A binder to this site on the DUF3630 domain-containing protein from Alteromonadaceae had to accommodate two kinds of chemistry at once. The target's strands and loops presented leucine, cysteine and tryptophan side chains, which offer nonpolar surface, close beside acidic groups that are costly to bury without a partner. All complexes of target and binder described here were modeled, and the binding outcomes are predictions drawn from those models rather than measurements.

The target sequence was: MQQLTAEALKQQASRQDELILLAFPLPDTPARANQFANRLGVVLDAVPQPPEWGADRMQVIYSAGELRFLLCIEWLCDAMWLEPAGGAASNTDTLWQHISSK

The starting binder, a 76-residue minibinder, was: SNGRISRRDSVQLRLLYRIAREAFERFRRRSGNEEAIRRAAGLVEQLEAAAESPSASAPERFFDALRQLMDIIRNA

Co-folded model of the target and the binder:
Amino acid sequence: MQQLTAEALKQQASRQDELILLAFPLPDTPARANQFANRLGVVLDAVPQPPEWGADRMQVIYSAGELRFLLCIEWLCDAMWLEPAGGAASNTDTLWQHISSK
Amino acid sequence: SNGRISRRDSVQLRLLYRIAREAFERFRRRSGNEEAIRRAAGLVEQLEAAAESPSASAPERFFDALRQLMDIIRNA
């Protein structure tokens, strides 16, 4: 996928438990992971904070008005997901509706 | 620390446990290596215990076991 679009995001997103799984191939370099995170912010009209890295994981916090959420990538399991990042206004239903409106 | 896992970390560990358990089930069906299967099954039990643990140390134990499990699955 050369560039993430709102249509691709909605097609690849599915709700599981309290999280939203993203069925994209994982970026294979830190630069590509940063590019994906930045593009996601554009698609979701959300402002990213700098990425936080672990050994096999990355996490980015976003703000879109009162909505706060995380992008999480975990390379051991090849998992990528979004989750709400706390606050009364930030839950999985609100995040899902935000994604669906794009 | 403070001794308790955050709710957010606990939710992430439960997701990753389900993904890892499915990877183990696929490995068990394809592998003829009973020793590797037994070792991997033990690690899946450790993942489950860590994902259910209220302890702030649970994420470290979880990811240590996850790395070992995925090494077995990828190398066997």

The binder met the target through two helices. Helix 1 lay across the target's Leu19, Leu21 and Trp81, with arginines reaching Asp17 and Glu83, while helix 3 faced the target's Asp56, Arg57 and the loop bearing Leu76 and Cys77. Each mutant was made from, and compared with, the best design up to that point, termed the reference. Mutations always refer to the binder.

The mutation Q12I, in helix 1, was predicted to boost binding. Gln12 had rested against the target's Trp81 and Glu83 and hydrogen bonded to the latter, whereas Ile12 kept only the contact with Trp81. A nonpolar side chain may have suited the indole ring well enough to offset the lost bond, although the surrounding contacts also shifted. The binder's Arg8, for example, left the target's Leu70 and gained a hydrogen bond to Gln59, and helix 3 made new contacts with the target's Leu76 and Cys77. This mutant became the reference.

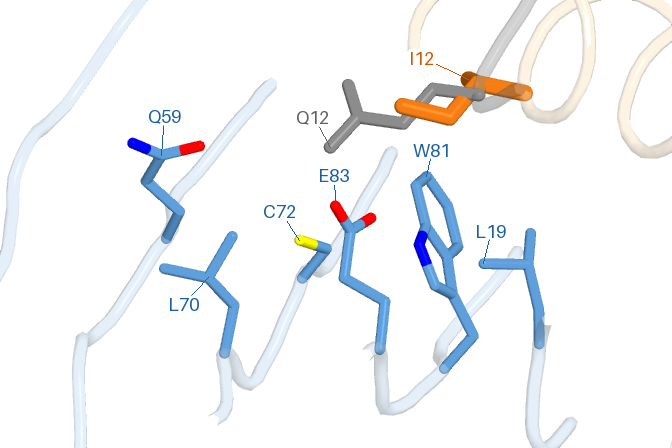
The Q12I site with target Gln59, Trp81 and Glu83, showing the old side chain in gray, the new one in orange and target residues in blue. The close-ups each come from a single predicted structure, whose polar contacts are dashed; the discussion ignores those that don't recur across predictions.

When L15E in helix 1 was combined with M70F in helix 3, computed binding went down sharply. Leu15 had lain against the target's Leu19 and Trp81, and Met70 against Cys77, but the mutant could not be placed reliably on the target. A carboxylate on that nonpolar patch would plausibly be costly, as might a rigid ring in place of flexible methionine. Their effects could not be separated, and neither was kept.

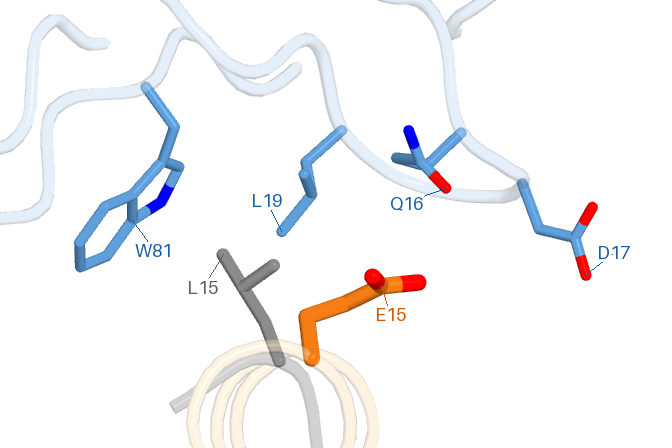
The L15E site with target Gln16, Asp17, Leu19 and Trp81.

R8V was predicted to diminish binding greatly. In helix 1, Arg8 had formed a salt bridge with the target's Glu83 and a hydrogen bond with Gln59. The mutant yielded no dependable complex, but valine has neither the reach nor the polar groups for those interactions, which probably accounted for the loss.

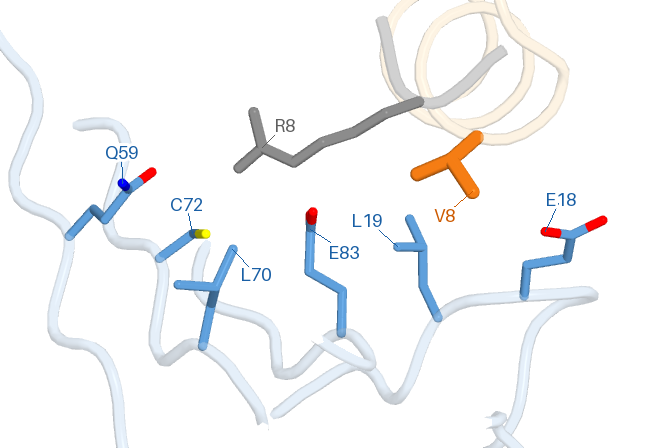
The R8V site with target Gln59, Leu70, Cys72 and Glu83.

Computed binding also fell steeply with R74F, in helix 3. Arg74 had hydrogen bonded to the target's backbone at Trp75 and Leu76, and with phenylalanine there the binding mode became uncertain. An aromatic ring cannot donate such bonds and may also have fitted poorly against the loop. Arginine was retained.

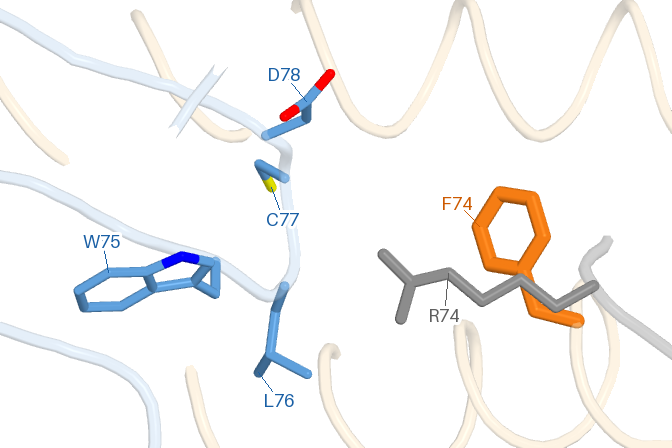
The R74F site with target Trp75, Leu76, Cys77 and Asp78.

The double mutant carrying R18L and L66K showed a large drop in predicted binding. Arg18, in helix 1, had paired with the target's Asp17, while Leu66, in helix 3, had nestled against Leu76 and Cys77. The mutations thus removed a charge from an acidic neighborhood and introduced one into a nonpolar contact. Either could have been responsible, and no trustworthy complex emerged to distinguish them.

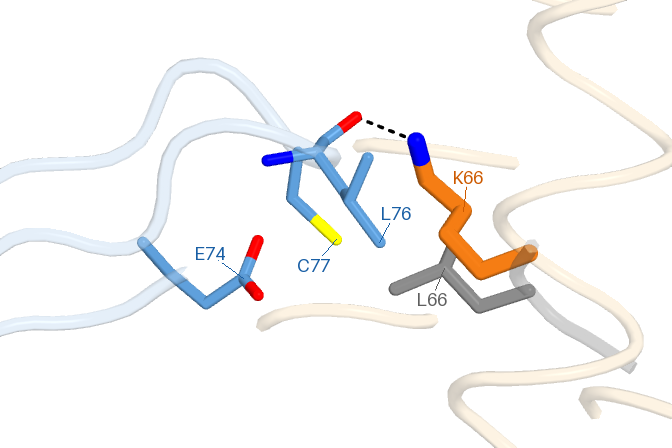
The L66K site with target Glu74, Leu76 and Cys77.

Together, V11H and R67H were predicted to diminish binding severely. Val11 of helix 1 had fitted against the target's Glu18 and Leu19, and Arg67 of helix 3 had formed a salt bridge with Asp56 while leaning on Leu76. Histidine is larger and more polar than valine, yet shorter than arginine and usually uncharged, so it may have been a poor substitute at either position. The mutant's placement was unresolved, and the pair was discarded.

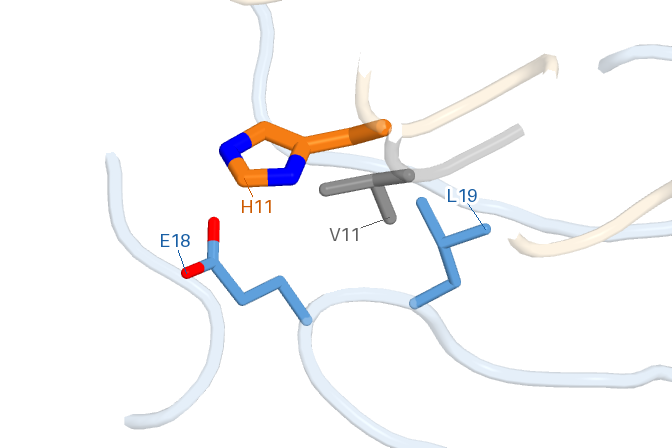
The V11H site with target Glu18 and Leu19.

With R8Q and L15M, both in helix 1, computed binding went down. Gln8 only grazed the target's Glu83 and Pro84, without arginine's salt bridge or its hydrogen bond to Gln59, whereas Met15 preserved leucine's contacts with Leu19 and Trp81. Elsewhere, the binder's Ile12 reached the target's Leu19, and Arg67 drew away from Leu76. The lost polar interactions at position 8 were the likelier cause, in keeping with R8V, although a contribution from methionine could not be excluded.

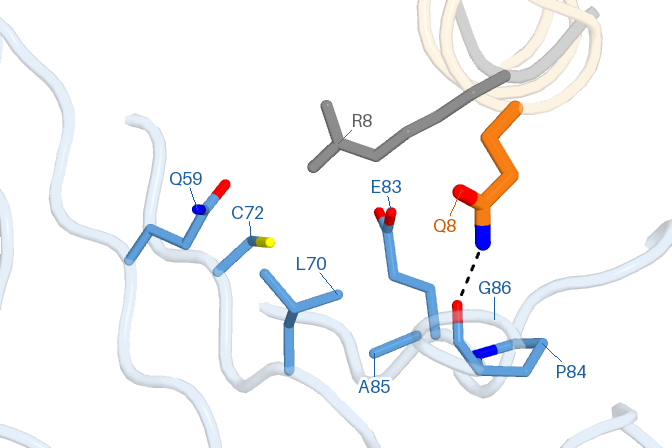
The R8Q site with target Gln59, Glu83 and Pro84.

The charge reversal R18E was predicted to diminish binding substantially. The salt bridge from Arg18 to the target's Asp17 disappeared, Glu18 of the binder found no lasting partner, and Arg67 again lost contact with the target's Leu76. Repulsion from an already acidic surface was a reasonable explanation, and Arg18 remained in the reference.

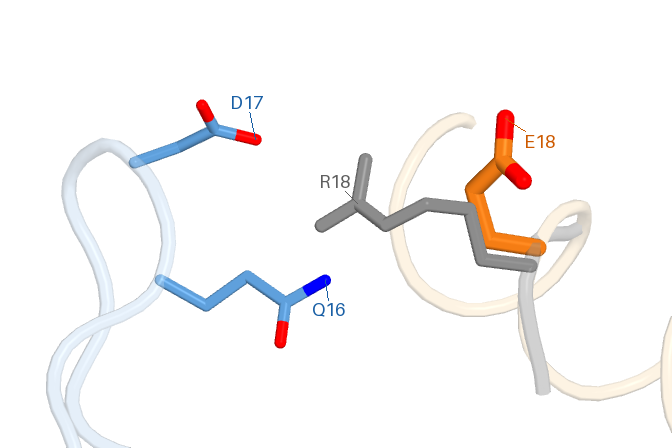
The R18E site with target Gln16 and Asp17.

For I12L, computed binding went down by a wide margin. Ile12 had sat against the target's Trp81, but its isomer gave no credible bound arrangement. Leucine branches one carbon farther from the backbone, so shape may have mattered, though the contacts did not explain so large an effect.

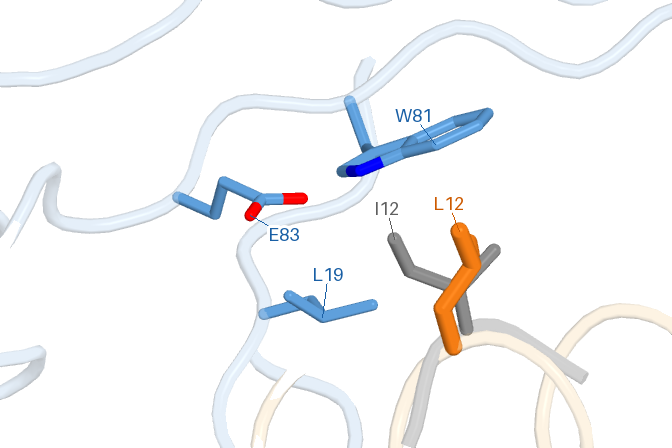
The I12L site with target Leu19, Trp81 and Glu83.

I12V left predicted binding essentially unchanged. Valine shares isoleucine's branching at the beta carbon and kept the contact with the target's Trp81, suggesting that the extra carbon of isoleucine contributed little. The reference retained Ile12.

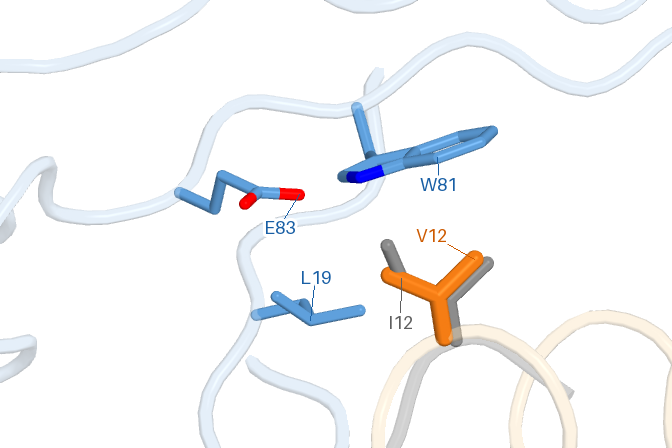
The I12V site with target Leu19, Trp81 and Glu83.

Computed binding went up with F63Y, in helix 3. Phe63 had lain against the target's Arg57, and Tyr63 maintained that contact while adding a hydrogen bond to the same residue. The hydroxyl probably made the ring a better match for this polar part of the site. The mutant, now carrying Q12I and F63Y, became the reference.

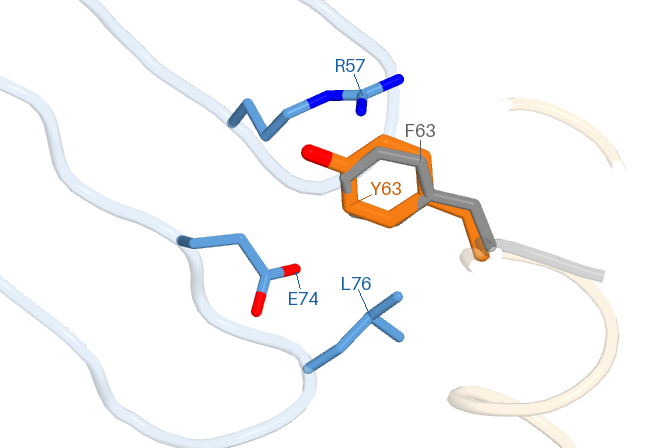
The F63Y site with target Arg57, Glu74 and Leu76.

I12R made no appreciable difference to computed binding. Like isoleucine, Arg12 contacted the target's Trp81, and it added a salt bridge to Glu83 and a hydrogen bond to Gln59. However, the binder's Arg8 lost its own bond to Gln59, and Leu16 lost contact with the target's Cys77. The new interactions therefore appeared partly to replace existing ones, and Ile12 was kept.

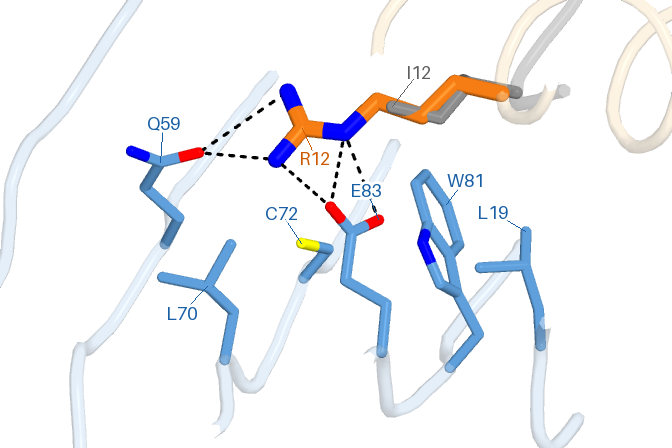
The I12R site with target Gln59, Trp81 and Glu83.

The helix 1 mutations L15F and A23K were jointly predicted to boost binding. Phe15 retained leucine's contacts with the target's Leu19 and Trp81 and extended to Gln16 and Leu21. Whereas Ala23 had made no persistent contact, Lys23 lay along the target's Cys77, hydrogen bonded to its backbone and formed a salt bridge with Asp78, although the binder's Leu16 parted from Cys77. Fuller coverage of the nonpolar patch and a new charge pair were both plausible gains, but neither was tested alone. Both mutations entered the reference.

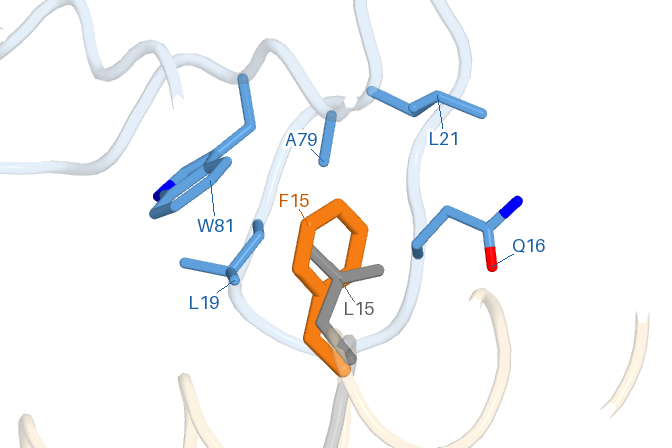
The L15F site with target Gln16, Leu19, Leu21 and Trp81.

R7F, near the start of helix 1, was predicted to diminish binding. Arg7 had formed a salt bridge with the target's Glu18. Phe7 still touched that residue but could not complement its charge, which suggested that contact alone was an inadequate replacement.

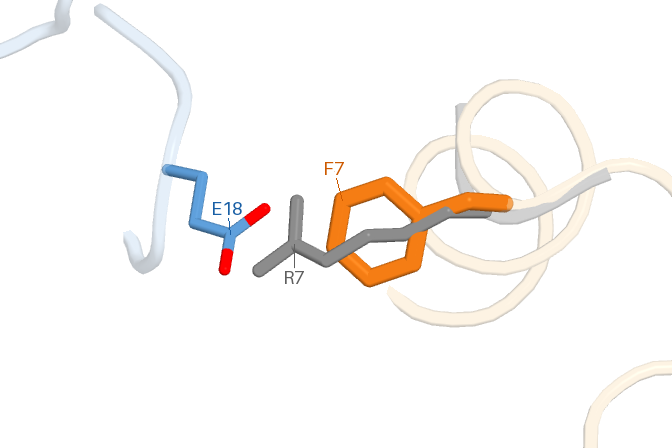
The R7F site with target Glu18.

Pairing R7V with Y63H sent computed binding far down. Val7 made no sustained contact in place of the salt bridge to the target's Glu18, and His63 met Leu76 instead of Arg57. The binder's Met70 also lost the target's Cys77, and Arg74 lost its backbone bond to Trp75. Both helices thus gave up interactions, so the decline could not be assigned to one mutation, and neither was adopted.

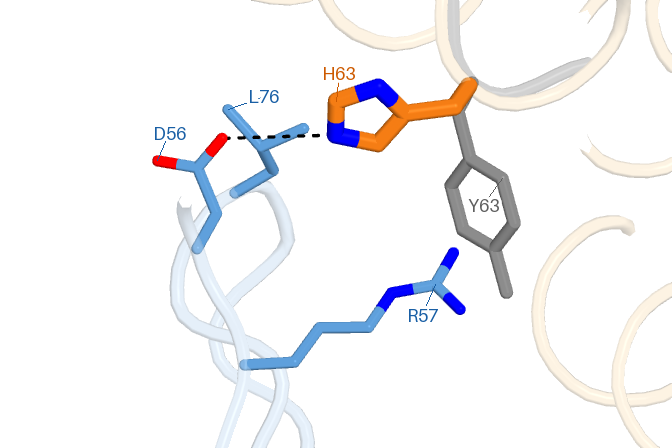
The Y63H site with target Asp56, Arg57 and Leu76.

Predicted binding held about level with M70R. Met70 had touched the target's Cys77, whereas Arg70 lay against Leu76, and the binder's Arg74 lost its hydrogen bonds to the loop backbone. That this carried no evident cost suggested that those bonds were not the whole explanation for R74F. Methionine stayed in the reference.

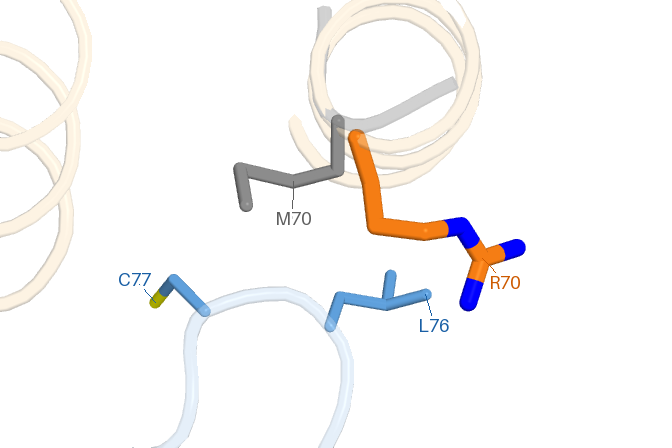
The M70R site with target Leu76 and Cys77.

Y63R neither raised nor lowered computed binding appreciably. Arg63 gave up tyrosine's contact and hydrogen bond with the target's Arg57 and only brushed Asp56 and Leu76. The contacts did not explain this tolerance, but the result indicated that the bond to Arg57 was not indispensable. Tyr63 was retained.

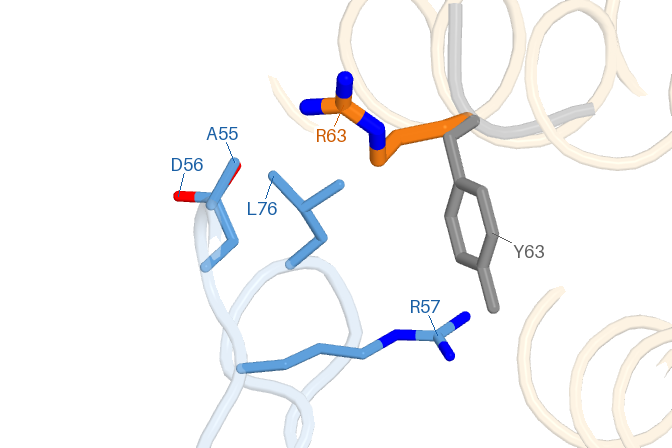
The Y63R site with target Asp56, Arg57 and Leu76.

The best design overall carried Q12I, L15F, A23K and F63Y. Its interface was modeled with confidence, and its predicted binding was far above that of the starting design.

Its sequence was: SNGRISRRDSVILRFLYRIAREKFERFRRRSGNEEAIRRAAGLVEQLEAAAESPSASAPERFYDALRQLMDIIRNA

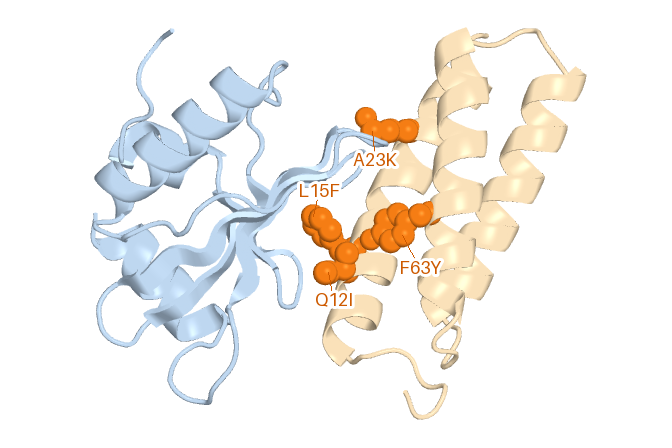
The final complex, with the target in pale blue, the binder in pale orange and side chains that differ from the start as orange spheres.

Taken together, the predictions favored a nonpolar center bordered by long, positively charged side chains. On helix 1, Val11, Ile12, Phe15 and Leu16 covered the target surface around Leu19, Leu21 and Trp81. Position 12 accepted isoleucine, valine or arginine, but not leucine. The acidic border favored arginine at binder positions 7, 8 and 18, facing the target's Glu18, Glu83 and Asp17 respectively, although the Asp17 pairing was not a steady feature of the final model. Lys23, opposite the target's Asp78, fitted the same pattern, but it and Phe15 were supported only as a pair.

On helix 3, the favored design placed Leu66 and Met70 against the target's Leu76 and Cys77 loop, Arg74 at that loop's backbone and Arg67 beside Asp56. Position 63 preferred tyrosine to phenylalanine, and both it and position 70 tolerated arginine. The predictions argued most directly against replacing Arg7, Arg8 or Arg74 with hydrophobic residues and against an acidic side chain at position 18. Less certainly, because the evidence came from double mutants, they discouraged placing charges in the nonpolar contacts at positions 15 and 66.